Student: How does a binder grip a site that mixes exposed strand backbone, greasy side chains and charged groups? The target is a DOMON-like domain-containing protein from Sphingomonadales, and we start from an 81-residue minibinder.

Target: MAVLGINVTLVEDDNDRLLLRWRVDGGSALSLPAYSGSGRAEELWTTTCFEMFVQGDDRAYVEYNFSPSQRWAAYRFPTYRDGRSDEGLSDPPVIDHQQGDRFFVMTVKLPRPVDENLRIGLSAVIEEEGGVKSYWALAHPDGEPDFHDPACFIAALPAPVRS

Starting binder: MRRRRISLEILEEIEELSWERLEEFLEADSDDDVLDVYLTLSDGTTAEVRIEKAGNGTPIIYVRYNGIPILIPSLRPQKNV

Predicted structure:
Amino acid sequence: MAVLGINVTLVEDDNDRLLLRWRVDGGSALSLPAYSGSGRAEELWTTTCFEMFVQGDDRAYVEYNFSPSQRWAAYRFPTYRDGRSDEGLSDPPVIDHQQGDRFFVMTVKLPRPVDENLRIGLSAVIEEEGGVKSYWALAHPDGEPDFHDPACFIAALPAPVRS
Amino acid sequence: MRRRRISLEILEEIEELSWERLEEFLEADSDDDVLDVYLTLSDGTTAEVRIEKAGNGTPIIYVRYNGIPILIPSLRPQKNV
């Protein structure tokens, strides 16, 4: 496995937008899906895919999938892995990436989904050239990878300040 | 509601300095679950950094710079080999 580490920076900007900046050390080894038109797609996690899970005040959560191909998905789950429906977005995520000699960097700009305190899960499916796959997350439950486990939503983003 | 912007240059500096503090915190082998520190940036401004170990022991970096919240988590690979 040539990937050495994955960091994510999450910043809230001045237009109620979130900026995520994914940085993969050893990213020159990534197998990147080709650009295939921007827009919603399914099963993006079958290759390199960056994911965010967002939970507000209740148990429902949203899963975002972001692909270097500029394809994305957003799904709402009322409870753990149950009742999935497409989550509507006011603006589609804007995805850009750059692959250098050492680092792969991908930025995603998207609307903040709700003005509540957020619990956030972050994860990635990584496919390297040669077909090696690895699974990265803030937290891993025992056994098989499971990014939907609410115990994985361990990062916190405070509600925006309101007047 | 207002949001401030942060330049990419400053954001990258905050990231690098925060990762250095995280490495130091983890190497210290301390019983502490939290580290609070201030970063002095190249332009003379400061950022407030809190590194917290979550319930599963995973450290998460939380930063506040000019009122802007910034999260800098590191992902961990699946550990079952």

Tutor: It must satisfy hydrogen bonds while covering nonpolar surface. Every structure and binding outcome here is a computer prediction, not a measurement. Each candidate comes from the best design so far, the parent.

Student: What is your verdict on threonines in place of Ile60 and Gln78: help, hindrance or neither?

Tutor: Neither, by prediction, so the parent stays. Thr60 gives up the target's Ile154 and Ala155, but Thr78 keeps the backbone hydrogen bond with target Tyr135 and still rests against His140 and Pro145.

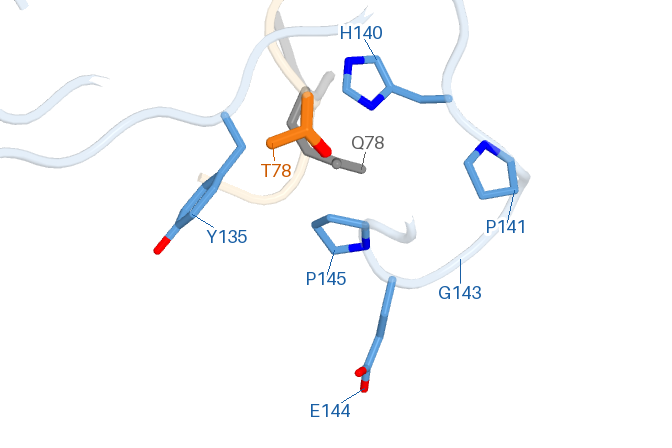
Threonine (orange) in place of Gln78 (gray), with target residues including Tyr135, His140 and Pro145 (blue). Each close-up shows one of several predicted models, with close polar atoms joined by dashes; some don't hold up in repeat predictions, and the text doesn't count them.

Student: Do methionine in place of Ile70 and arginine in place of Pro77 reduce affinity?

Tutor: No, predicted affinity seems steady. Met70 still covers target Val11, while Arg77 keeps target Trp136 and adds its Met1 and Ser134. The extra contacts bring no evident gain, and neither mutation is kept.

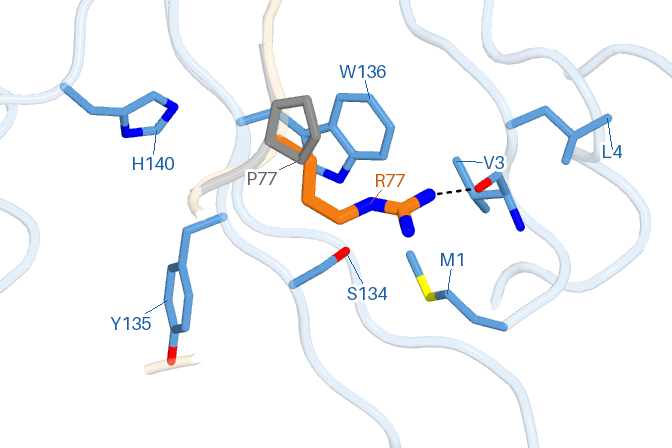
Arginine in place of Pro77, with target Met1, Ser134 and Trp136.

Student: Do glutamine in place of Trp19 and asparagine in place of Ile70 disrupt association?

Tutor: Yes, severely, in the model. Trp19 lies against the target's Asn7 and Arg23, whereas glutamine only grazes Asn7. Asn70 still meets target Val11, but an amide probably suits that greasy neighbour poorly. Either mutation could be responsible.

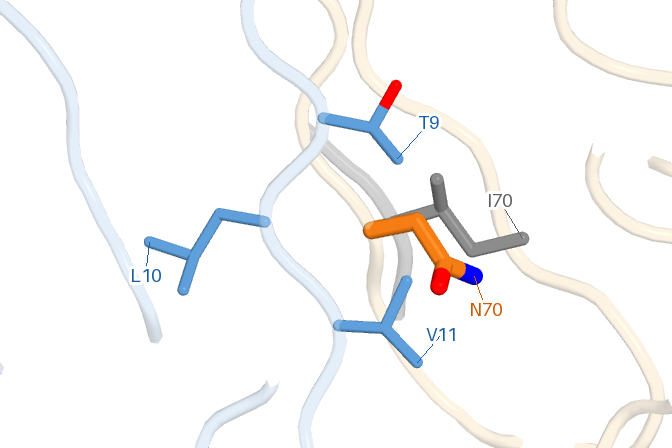
Asparagine in place of Ile70, with target Thr9, Leu10 and Val11.

Student: Tell me whether glycine in place of Arg3 and phenylalanine in place of Leu11 affect binding.

Tutor: Predicted binding weakens greatly. Gly3 loses the salt bridge to target Asp16 and most contact with Asp14. Phe11 still meets the target's Thr9 and Val11, so the lost charge is a suspect, though the larger ring may also fit badly.

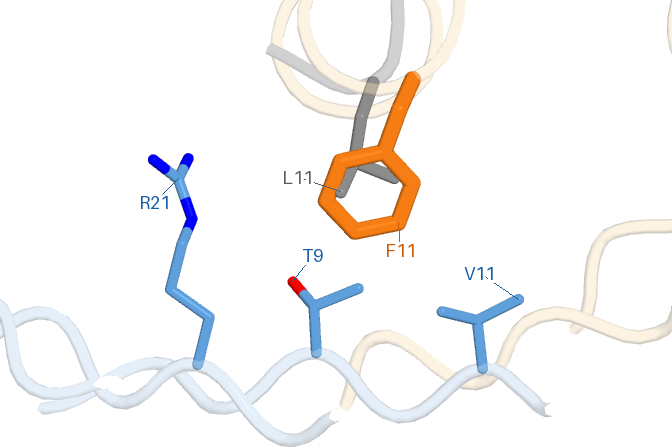
Phenylalanine in place of Leu11, with target Thr9, Val11 and Arg21.

Student: Describe how a candidate with lysine in place of Pro69 and isoleucine in place of Leu71 binds.

Tutor: It is predicted to bind more tightly, and becomes the parent. Lys69 pairs its backbone with target Glu12, forms a salt bridge with it, and hydrogen-bonds to target Pro158's backbone, despite the target's positive Arg112 nearby. Proline has no backbone NH to donate, so replacing it plausibly extends the strand pairing. Ile71 keeps the backbone bond with target Leu10 and adds packing against Leu10 and Leu157, so both mutations may contribute.

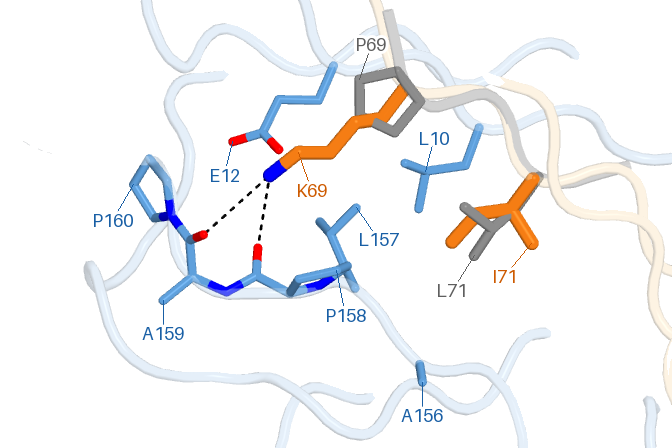
Lysine in place of Pro69 and isoleucine in place of Leu71, with target Leu10, Glu12, Leu157 and Pro158.

Student: Would glutamine in place of Arg2 and lysine in place of Leu11 tighten or loosen the grip?

Tutor: Loosen it greatly, the model suggests. Gln2 loses a faint touch on target Asp14, and Lys11 leaves target Val11. The binder's first helix also loses contacts with the target's Arg21 and Thr9, perhaps because a charge facing valine unseats it.

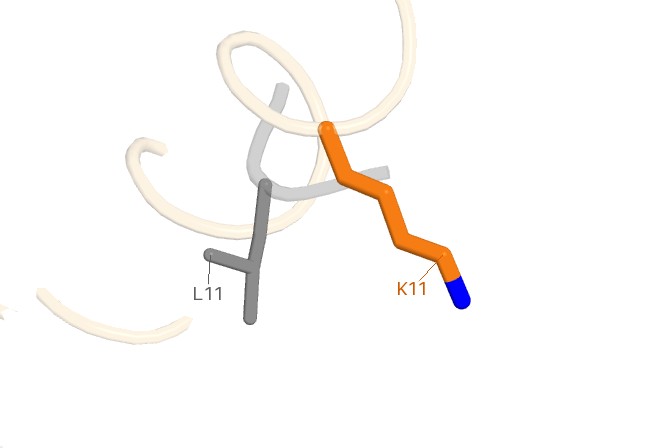
Lysine in place of Leu11, with the parent laid onto the new pose and no target residue close enough to draw.

Student: Are alanines in place of Leu11 and Lys69 a help or a hindrance?

Tutor: A large predicted hindrance. Ala11 no longer reaches target Val11. Ala69 keeps the backbone bond with target Glu12 but loses the salt bridge and the target's Leu157 and Pro158. A methyl group seems too small at one or both positions.

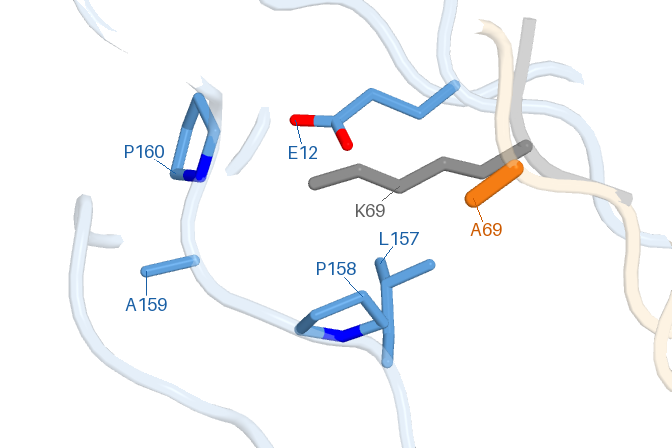
Alanine in place of Lys69, with target Glu12, Leu157 and Pro158.

Student: Do histidine in place of the binder's Met1 and leucine in place of Arg76 lower affinity?

Tutor: No, computed affinity holds, and the parent stays. Position 1 has no lasting contact either way. Position 76 bonds to the target's Ala137 and His140 through its backbone, which leucine also supplies.

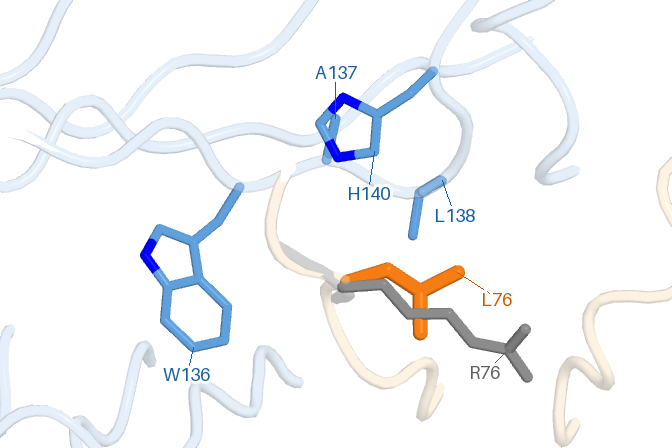
Leucine in place of Arg76, with target Ala137 and His140.

Student: Do valine in place of Glu16 and serine in place of Ala54 disrupt association?

Tutor: No, modelled association is about the same, and neither is kept. Val16 gives up a salt bridge to target Arg23, and Ser54 only brushes target Ile154, suggesting that both contacts are dispensable.

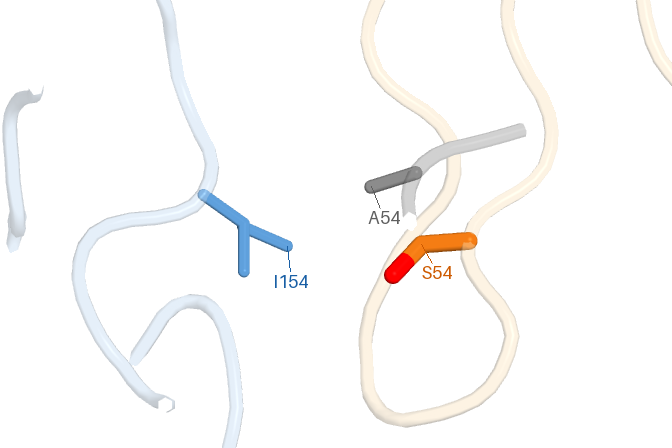
Serine in place of Ala54, with target Ile154.

Student: Tell me whether proline in place of Ile70 and phenylalanine in place of Ile71 affect binding.

Tutor: Predicted binding weakens sharply. The parent's isoleucines cover the target's Leu10, Val11 and Leu157, but this candidate cannot be placed reliably, so there are no new contacts to compare. Proline may distort the pairing strand, or phenylalanine may crowd it.

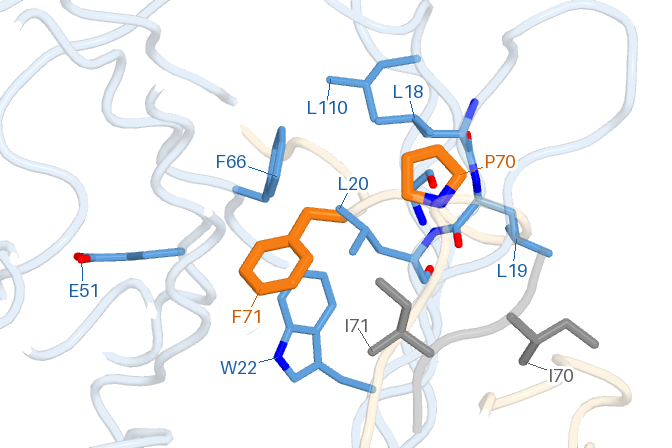
Proline in place of Ile70 and phenylalanine in place of Ile71, laid onto the parent's pose, with target Leu18, Leu20, Trp22 and Phe66.

Student: How does a candidate with leucine in place of Tyr62 and histidine in place of Lys69 compare?

Tutor: It is expected to bind more weakly than the parent. Leu62 loses tyrosine's packing and hydrogen bond with target Ala156. His69 only skims the target's Glu12, Leu157 and Pro158. Either loss could explain the decline.

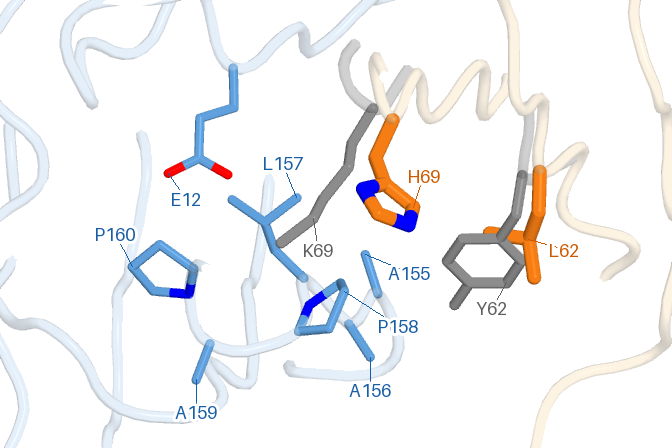
Leucine in place of Tyr62 and histidine in place of Lys69, with target Glu12, Ala156 and Leu157.

Student: Would isoleucine in place of the binder's Glu12 and alanine in place of Glu15 tighten or loosen the grip?

Tutor: Loosen it, by prediction. Both salt bridges to target Arg21 disappear, along with Glu15's hydrogen bond to target Thr9. Nonpolar side chains cannot replace those, and gains elsewhere apparently fall short.

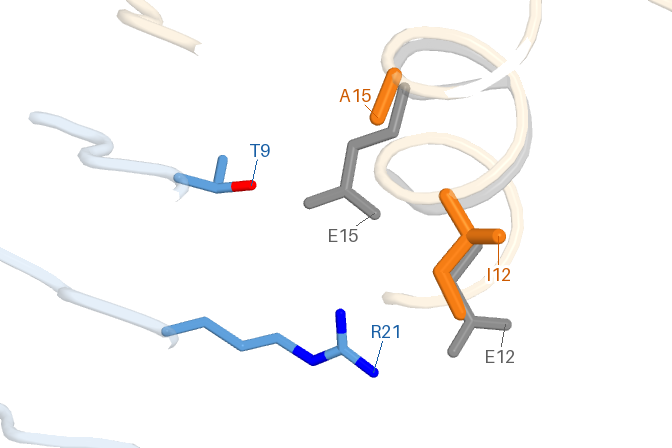
Isoleucine in place of Glu12 and alanine in place of Glu15, with target Thr9 and Arg21.

Student: What is your verdict on aspartate in place of Arg2 and glutamine in place of Arg4?

Tutor: A major hindrance to modelled binding. Both positions leave target Asp14, and Gln4 merely grazes target Leu19. The first helix also loses contacts with the target's Val11 and Arg21. A less positive tail probably suits this acidic patch poorly.

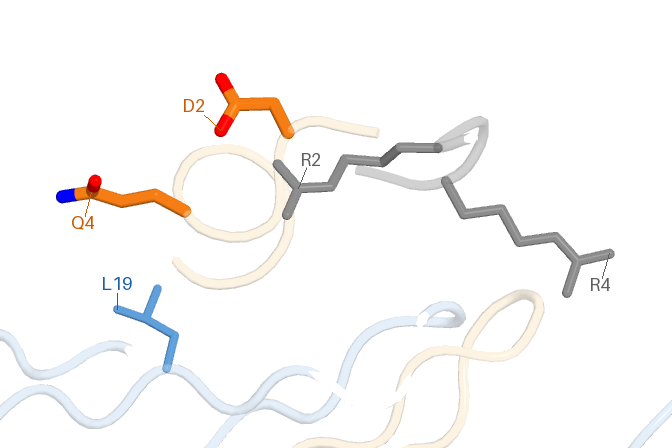
Aspartate in place of Arg2 and glutamine in place of Arg4, with target Leu19 and the parent laid onto the new pose.

Student: Do glutamine in place of Asn56 and asparagine in place of Ile72 reduce affinity?

Tutor: No, predicted affinity stays level, and the parent remains. Both original residues make only glancing contacts, which may explain the tolerance. Gln56 has no lasting partner, while Asn72 settles against target Thr9.

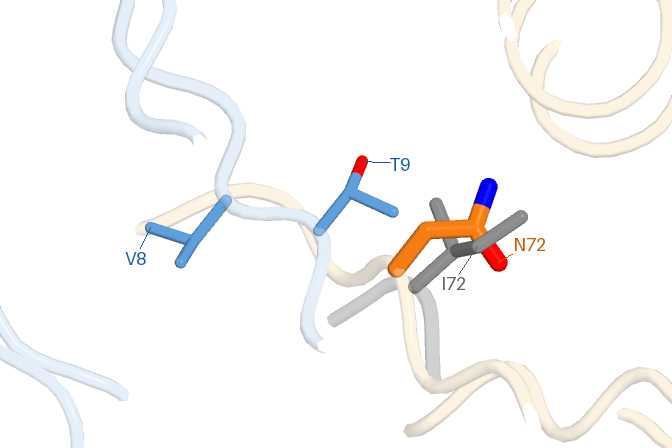
Asparagine in place of Ile72, with target Val8 and Thr9.

Student: Do valine in place of Ile60 and methionine in place of Arg76 disrupt association?

Tutor: No, computed association hardly changes, and neither is kept. Val60 retains only a light touch on target Ile154, again suggesting that packing there matters little. Met76 preserves the backbone bonds to the target's Ala137 and His140.

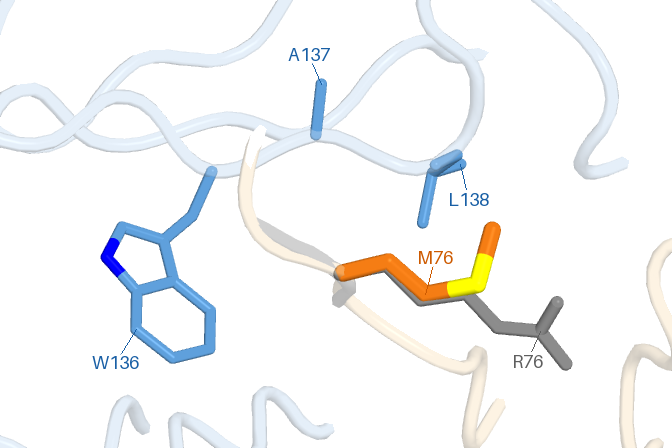
Methionine in place of Arg76, with target Trp136, Ala137 and Leu138.

Student: Tell me whether phenylalanines in place of Leu8 and Lys69 affect binding.

Tutor: They don't appear to in the model, so the parent stays. Phe8 leans on target Arg21 as leucine does. Phe69 lacks the salt bridge but keeps the backbone bond with target Glu12 and covers the target's Leu157 and Pro158. Packing may therefore stand in for charge.

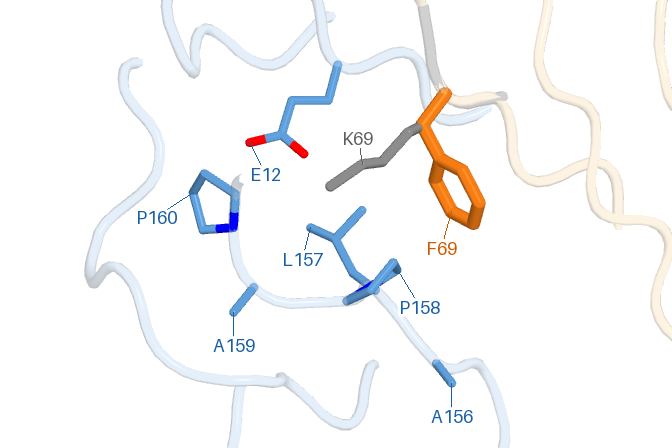
Phenylalanine in place of Lys69, with target Glu12, Leu157 and Pro158.

Student: Describe how a candidate with histidine in place of Ala54 and valine in place of Pro73 binds.

Tutor: More tightly, by prediction, and it becomes the parent. Val73 keeps the packing against the target's Val8 and Leu138 and makes a backbone bond with Val8 that the previous parent lacks, plausibly helped by its free NH. His54 meets target Ile154 as alanine does, while binder Thr58 shifts to pair with target Leu138. Neither mutation is tested alone, so the credit is uncertain.

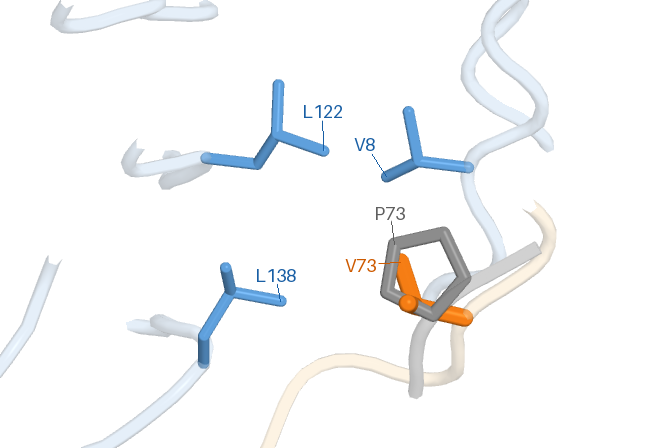
Valine in place of Pro73, with target Val8, Leu122 and Leu138.

Student: Which design comes out best overall?

Tutor: That one, carrying His54, Lys69, Ile71 and Val73, with a confidently predicted interface: MRRRRISLEILEEIEELSWERLEEFLEADSDDDVLDVYLTLSDGTTAEVRIEKHGNGTPIIYVRYNGIKIIIVSLRPQKNV

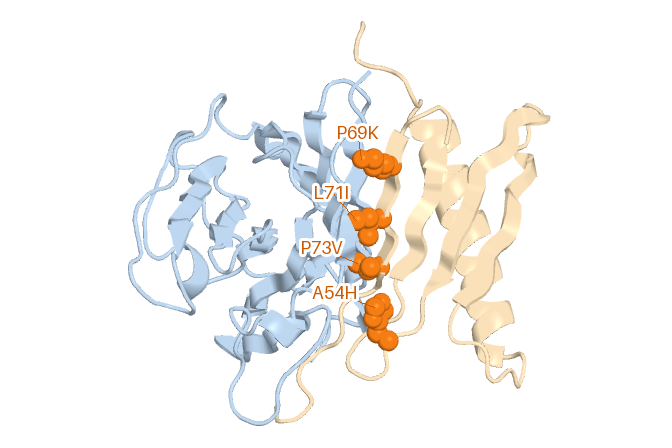
The final complex, with the target pale blue, the binder pale orange and side chains that differ from the start as orange spheres.

Student: So what does this target want from a binder?

Tutor: The predictions favor a strand whose positions 69, 71 and 73 pair with the backbone of the target's Glu12, Leu10 and Val8. They favor branched nonpolar residues at 71 and 73, and at 69 a side chain that reaches target Leu157, such as lysine or phenylalanine. Binder Leu75, never varied, sits among the target's Ile6, Val8, Leu122 and Leu138.

They also favor keeping the binder's Leu11 and a nonpolar residue 70 against target Val11, its Glu12 and Glu15 facing target Arg21, its Trp19 and Tyr62, and its amino-terminal arginines. Binder positions 60, 72 and 76 to 78 look more forgiving. Since mutations come in pairs, individual blame is inferred, but the predictions disfavor proline in the pairing strand, polar groups against target Val11, and removing the charges opposite target Arg21 or Asp14 and Asp16.